Scientist: The target is F0F1 ATP synthase subunit epsilon from Aestuariivirga sp.: MALHFELVSPARLLFSGDVASVTLPGTEGEMGIYPGHSPLLSTLRPGIVTVTRDGGATERIFVRGGMAEVNPQGLTLLAEVAIPMAEFTADALARQIQAAEADLASAKPGEATRKATEAIDQLRALQTSI

The starting nanobody, numbered sequentially along its chain, is: QVKLQQSGGGLVQPGGSLRLSCAASESIVSNYAVGWYRQAPGNQRELVATILRLGRTSYADSVKGRFTISRDNAKNTVYLQMNNLEPGDTAVYYCNLFRNSGTDDKRDYWGQGTQVTVSS

Backbone model:
């Protein structure tokens, strides 16, 4: 049995296919989605989506913002930012950090500040993995 | 092998409507995610509408409420209905059928492009 998974960002369609599972950074924490998972609607925290295919091969995609929906038909991610890790260079990561820092500098107190700070934290953590 | 033939563009006045069509040469439309992209001179190609394999649609903020993506699986054709057109909608529009095929190269088919011009 396979999980139908689609990932879309404002820039492009990034994934549409059948996979074994997806791990995603949900609002309540990291979540693993498998075939037959209960219905779910969650916002996305900044973090890594890990797509696991039959046979164990994985693909990792950085996401920031947006939402995840699970229903009987599958999993759909609508991300505000989505970048496959294979396309992520040190320069691209630095630019993402700079953009998030600009967001923080202009953020009103509260949710906007929290989101910007969380994005910076996740991006800096990724910087040590490159 | 798979070819996407686009039609339906042209010149239209502001406030007008156009319907773009994208016909696939094989019966594959139901098995792919569909995107309509547009590109104006000097700009990067922009995703404006999607319809996923199971029917979920999404739209760029700039076109929400004005554009509608649809498909007709029996005719193996996808559509973009564009209403209340504005000069900023002027661009070449491309249809895209997309699917990841595991660790292999992505399956990615593009139409030839259709010019839409909105001017007084």

Colleague: All structures and binding outcomes here are computed predictions, not measurements.

Scientist: What's Leu52Lys+Gly102Ala likely to do to binding?

Colleague: Likely diminish it sharply. Leu52 in CDR2 rests on target Glu6 and Val8, while Gly102 in CDR3 grazes target Arg53. The variant has no reliable pose. Lysine may suit the greasy valine poorly, but neither change is isolated.

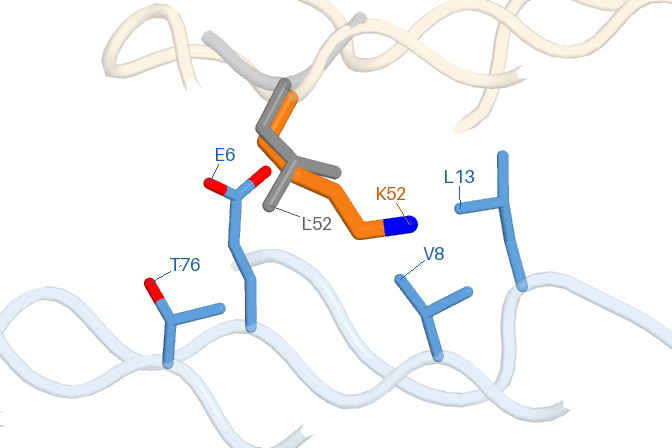
Leu52Lys overlaid on the earlier pose near target Glu6 and Val8, with the old side chain gray, the new orange and target residues blue. Here and below, any dashes link polar atoms that lie close in one sampled model; the text counts only contacts that most of the models share.

Scientist: Does Phe98His+Thr103Val help or hurt?

Colleague: It's predicted to hurt. In CDR3, Phe98 covers target Leu13, Leu14 and Phe15, and Thr103 brushes target Arg53. The new pose is uncertain. Polar histidine might disfavor that hydrophobic stretch, though the valine could contribute.

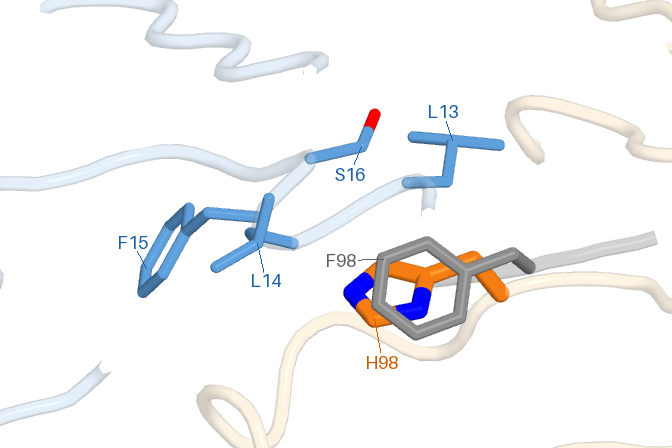
Phe98His beside target Leu13, Leu14 and Phe15.

Scientist: True or false: Thr103Leu would boost affinity.

Colleague: False; predicted affinity stays about level. Leucine, like threonine, only skims target Arg53, and binder Arg56 gains contact with target Leu78. The starting design remains the incumbent.

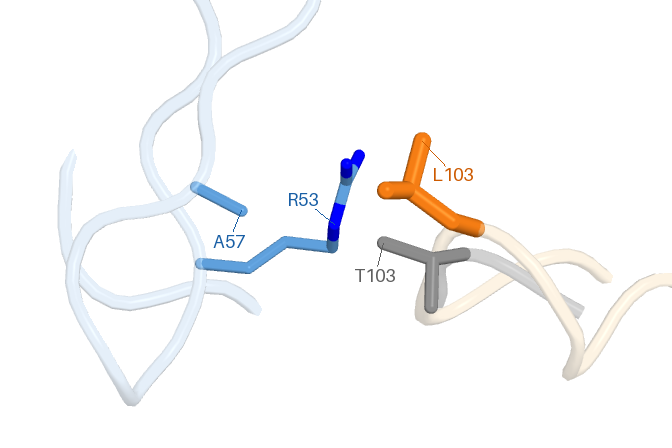
Thr103Leu near target Arg53 and Ala57.

Scientist: What would you expect Leu52Arg+Arg56Ile to do to binding strength?

Colleague: Probably weaken it greatly. No dependable pose emerges. These CDR2 changes put a charge where leucine met target Val8 and remove the arginine that paired with target Glu69 and lay against Thr76. Either could be responsible.

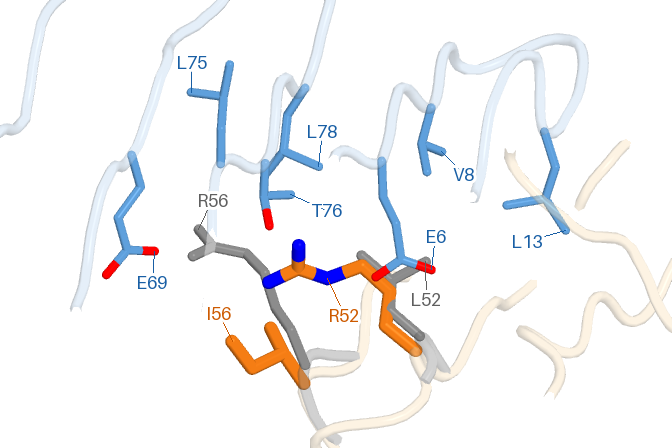
Leu52Arg+Arg56Ile overlaid on the earlier pose near target Val8, Glu69 and Thr76.

Scientist: Does Asn100Arg+Gly102Tyr represent an improvement?

Colleague: No, a predicted regression. Asn100 in CDR3 sits against target Phe15 and hydrogen-bonds to the backbone of target Ser16. The variant's placement is unresolved. Two bulky replacements might disrupt this loop's fit.

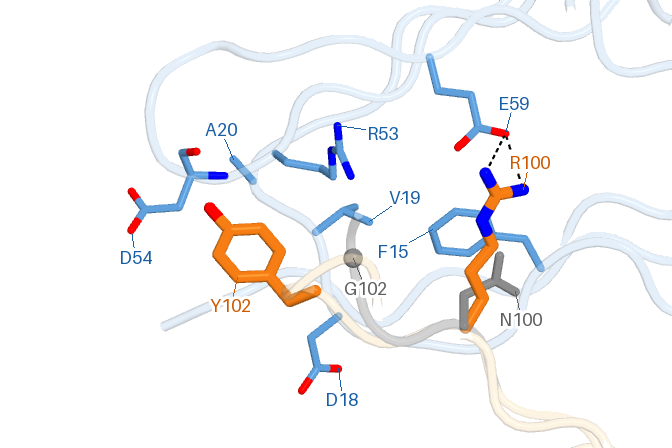
Asn100Arg+Gly102Tyr near target Phe15, Asp18 and Arg53.

Scientist: Is Phe98Val+Thr103Leu favorable for binding?

Colleague: Yes, strongly favorable in the prediction, and it becomes the incumbent. Val98 keeps target Leu13 and Phe15, trading Leu14 for Ser16; Leu103 has no stable contact. In CDR1, Tyr32 reaches target Ser16 and Gly17, and Ala33's backbone bonds to that serine, while some framework and CDR2 contacts go. Thr103Leu alone was neutral, so valine makes the difference in this pairing, perhaps by letting CDR1 approach.

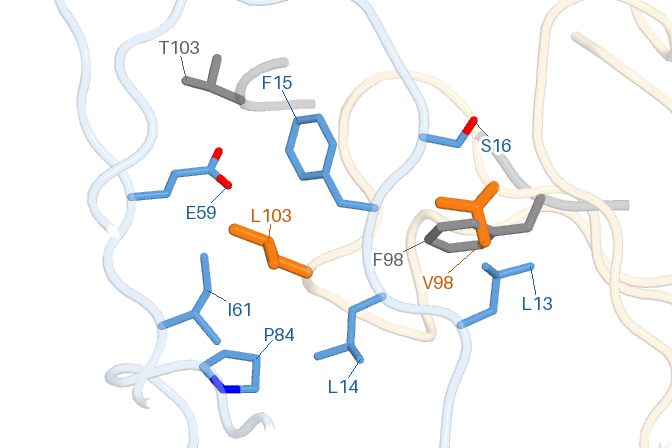
Phe98Val+Thr103Leu with target Leu13, Phe15, Ser16 and Glu59.

Scientist: What's Ser58Asn+Asp104Tyr likely to do?

Colleague: Likely diminish binding. Neither original residue holds a lasting contact. Asn58 in CDR2 just reaches target Val8, and Tyr104 in CDR3 stays unengaged, so the contacts don't explain the decline.

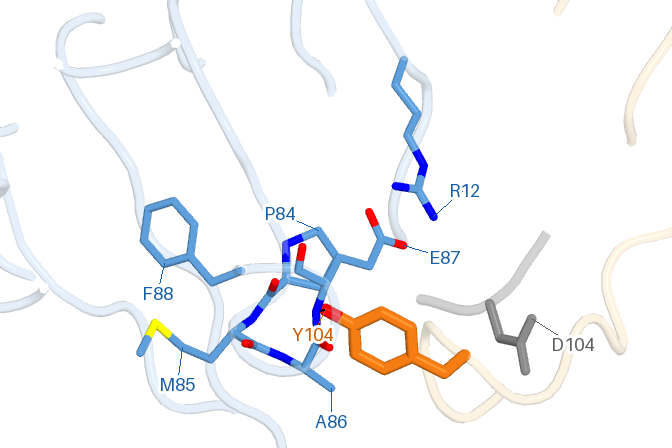
Asp104Tyr near target Arg12, Pro84 and Glu87.

Scientist: Does Asp105Ala help or hurt?

Colleague: Neither, by prediction. This CDR3 position makes no regular target contact with either side chain, so its charge seems dispensable. The incumbent stays.

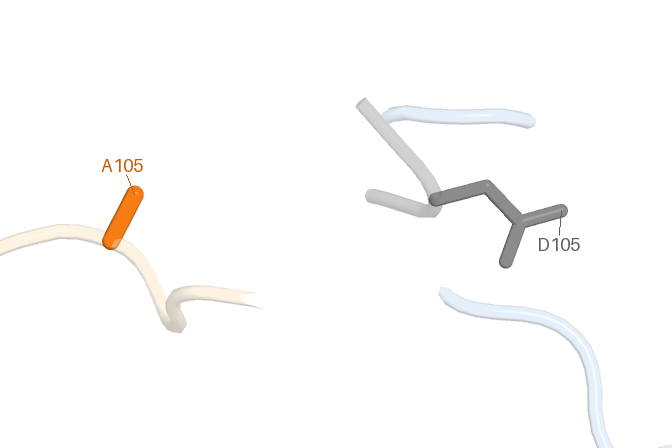
Asp105Ala, with the old binder overlaid on the new pose.

Scientist: True or false: Asp108Asn would raise affinity.

Colleague: False; predicted affinity drops steeply. Neither residue at this CDR3 position engages the target. Yet CDR1 loses its hold on target Ser16 and Gly17, while binder Tyr37 and Arg53 regain target Arg12 and Asp18, respectively. The aspartate's charge may support the loop's shape.

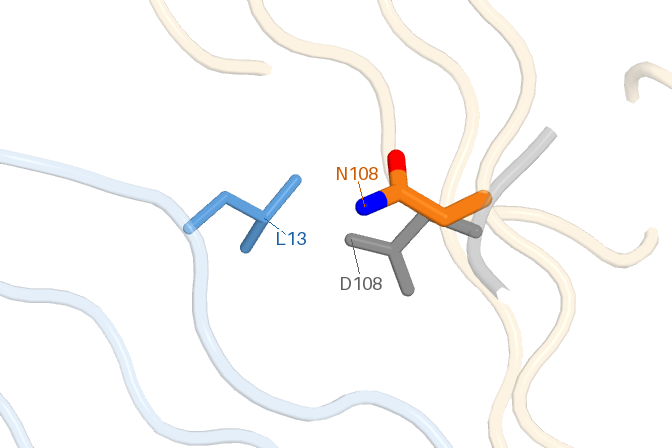
Asp108Asn with target Leu13.

Scientist: What do you expect from Gly35Pro?

Colleague: Probably stronger binding, making it the incumbent. Glycine in CDR1 hardly reaches target Leu13, whereas proline's ring nestles against it, plausibly supplying missing hydrophobic surface. The pose shifts: binder Thr50 and Leu52 settle on target Val8, and binder Leu54's backbone bonds to target Glu6. Binder Tyr32 and Ala33 give up some packing.

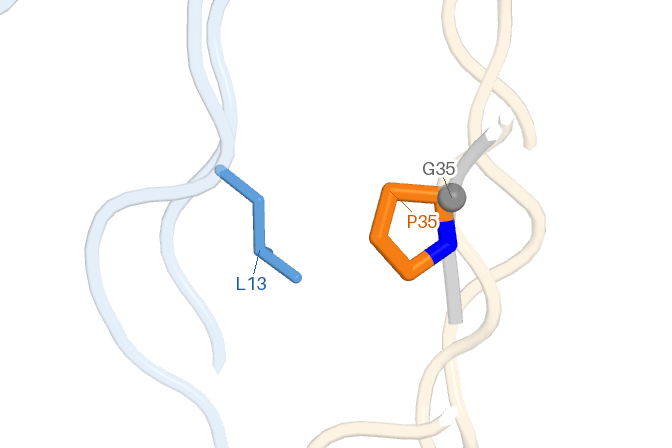
Gly35Pro beside target Leu13.

Scientist: Does Ala33Ser improve binding?

Colleague: No, the prediction is a regression. Alanine lightly touches target Glu6, Leu13 and Ser16; serine hydrogen-bonds to Glu6 and Ser16. But binder Asn100 leaves target Phe15, and binder Gly102 loses its backbone bond to target Arg53. The new bonds apparently don't repay those losses.

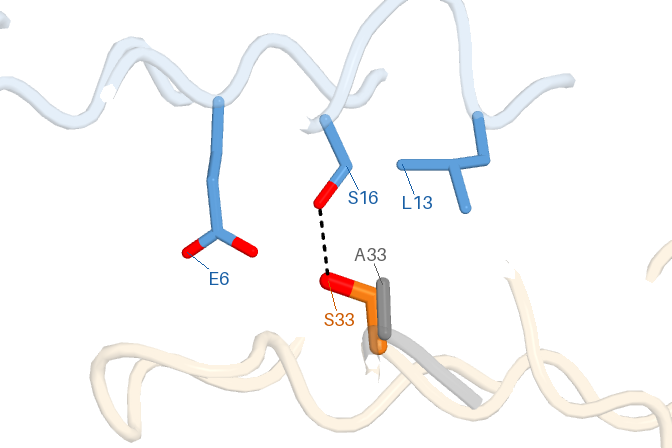
Ala33Ser among target Glu6, Leu13 and Ser16.

Scientist: Is Ser58Asn by itself favorable?

Colleague: No, it's predicted to be very unfavorable. In the incumbent, Ser58 fits against target Val8; asparagine scarcely touches it. The binder shifts toward its starting contacts with target Arg12 and Leu13, and CDR2 loses packing on Val8 and a backbone bond to target Glu6. The larger amide may not fit here.

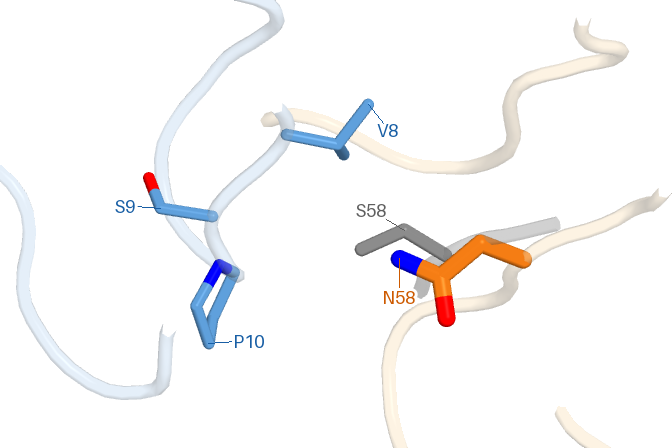
Ser58Asn near target Val8, Ser9 and Pro10.

Scientist: What's Leu54Ile likely to do?

Colleague: Likely diminish binding substantially. Leu54 in CDR2 contacts target His4, Gln73 and Gly74, and bonds through its backbone to Glu6. Isoleucine keeps only Gln73. Despite gains at target Asp18 and Glu59, other CDR2 residues release target Val8 and Thr76. Branching nearer the backbone may spoil the fit.

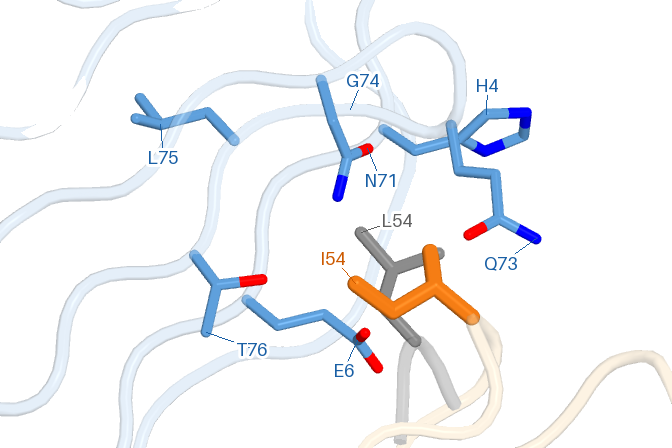
Leu54Ile among target His4, Glu6, Gln73 and Gly74.

Scientist: Does Leu54Asn help or hurt?

Colleague: It's expected to hurt badly. Asparagine also retains only target Gln73, and although binder Ala33 regains target Leu13, contacts with target Thr76, Ser16 and Arg53 are lost. Isoleucine is greasy and asparagine branches like leucine, so this site seems to need leucine's shape and hydrophobicity together.

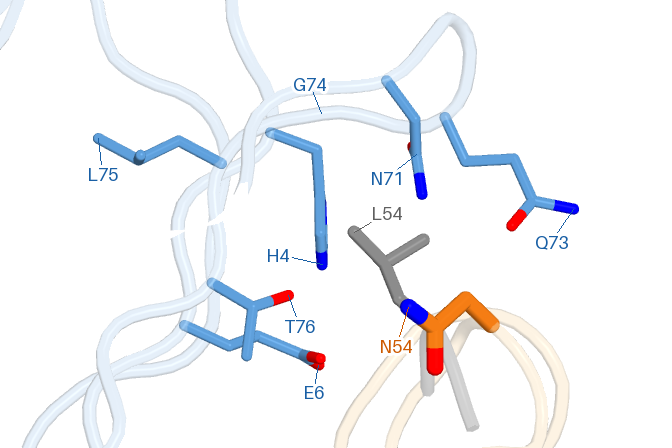
Leu54Asn among target His4, Glu6, Gln73 and Gly74.

Scientist: True or false: Ala33Gly+Arg99Tyr would boost affinity.

Colleague: False; computed affinity falls a long way. Gly33 replaces alanine's light contacts with backbone bonds to target Glu6 and Ser16. In CDR3, Arg99's salt bridge with target Asp18 disappears, and tyrosine finds no partner. The pose moves, loosening CDR2 from target Val8 and Glu6. The lost charge pair may matter, but the changes can't be separated.

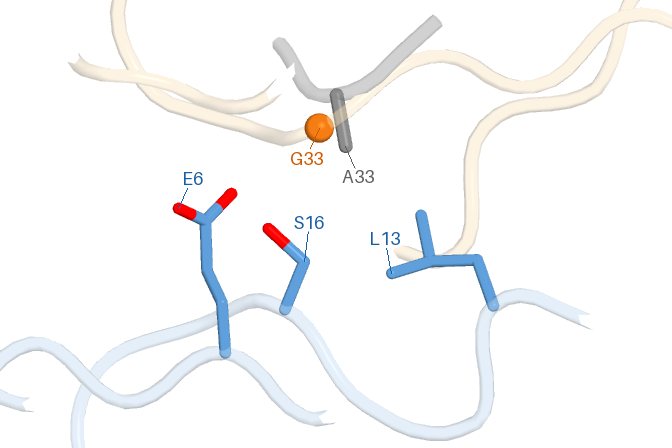
Ala33Gly near target Glu6, Leu13 and Ser16.

Scientist: What would you expect Tyr59Trp to do?

Colleague: Probably strengthen binding, so it's carried forward. Both rings at this CDR2 position merely graze target Pro10, which doesn't explain the gain. CDR3 rearranges, though. Binder Leu103 leaves target Arg53 for Phe15 and a backbone bond to Glu59, binder Ser101 takes over Gly102's bond to target Arg53, and binder Asn100 loses packing on target Ser16. The benefit may be indirect.

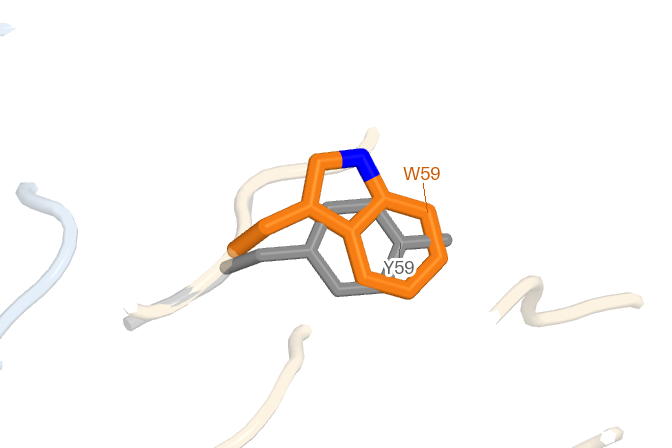
Tyr59Trp, with no target residue near enough to draw.

Scientist: Which design is best overall?

Colleague: The one with Gly35Pro+Tyr59Trp+Phe98Val+Thr103Leu, which has a confidently modelled interface and is predicted to bind far better than the start: QVKLQQSGGGLVQPGGSLRLSCAASESIVSNYAVPWYRQAPGNQRELVATILRLGRTSWADSVKGRFTISRDNAKNTVYLQMNNLEPGDTAVYYCNLVRNSGLDDKRDYWGQGTQVTVSS

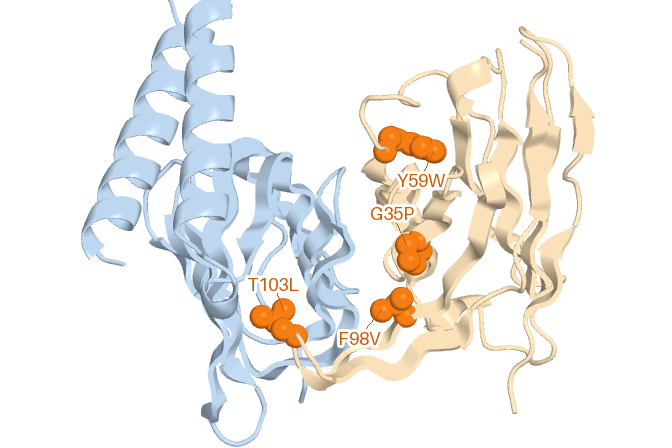
The final complex, with the target pale blue, the binder pale orange and changed side chains as orange spheres.

Scientist: What does this target want from a binder?

Colleague: The predictions favor close hydrophobic packing on its strands, supported by backbone hydrogen bonds. Target Leu13 suits compact, nonpolar Pro35 and Val98. Target Val8 takes Thr50, Leu52 and a small Ser58, while framework Leu47 covers target Ala11 and Arg12. Binder Arg53 and Leu54 meet target His4 and bond through their backbones to Glu6, and binder Arg56 supplies a positive charge for target Glu69. In CDR3, Asn100 bonds to target Ser16's backbone, and Leu103 lies against target Phe15, Glu59, Ile61 and Pro84.

In the binder, they disfavor isoleucine or asparagine at 54, asparagine at 58, serine at 33, and neutralizing Asp108, even though it makes no direct contact. A positive charge at 52 and the loss of Arg56 or Arg99 also look risky, though those appear only in paired changes.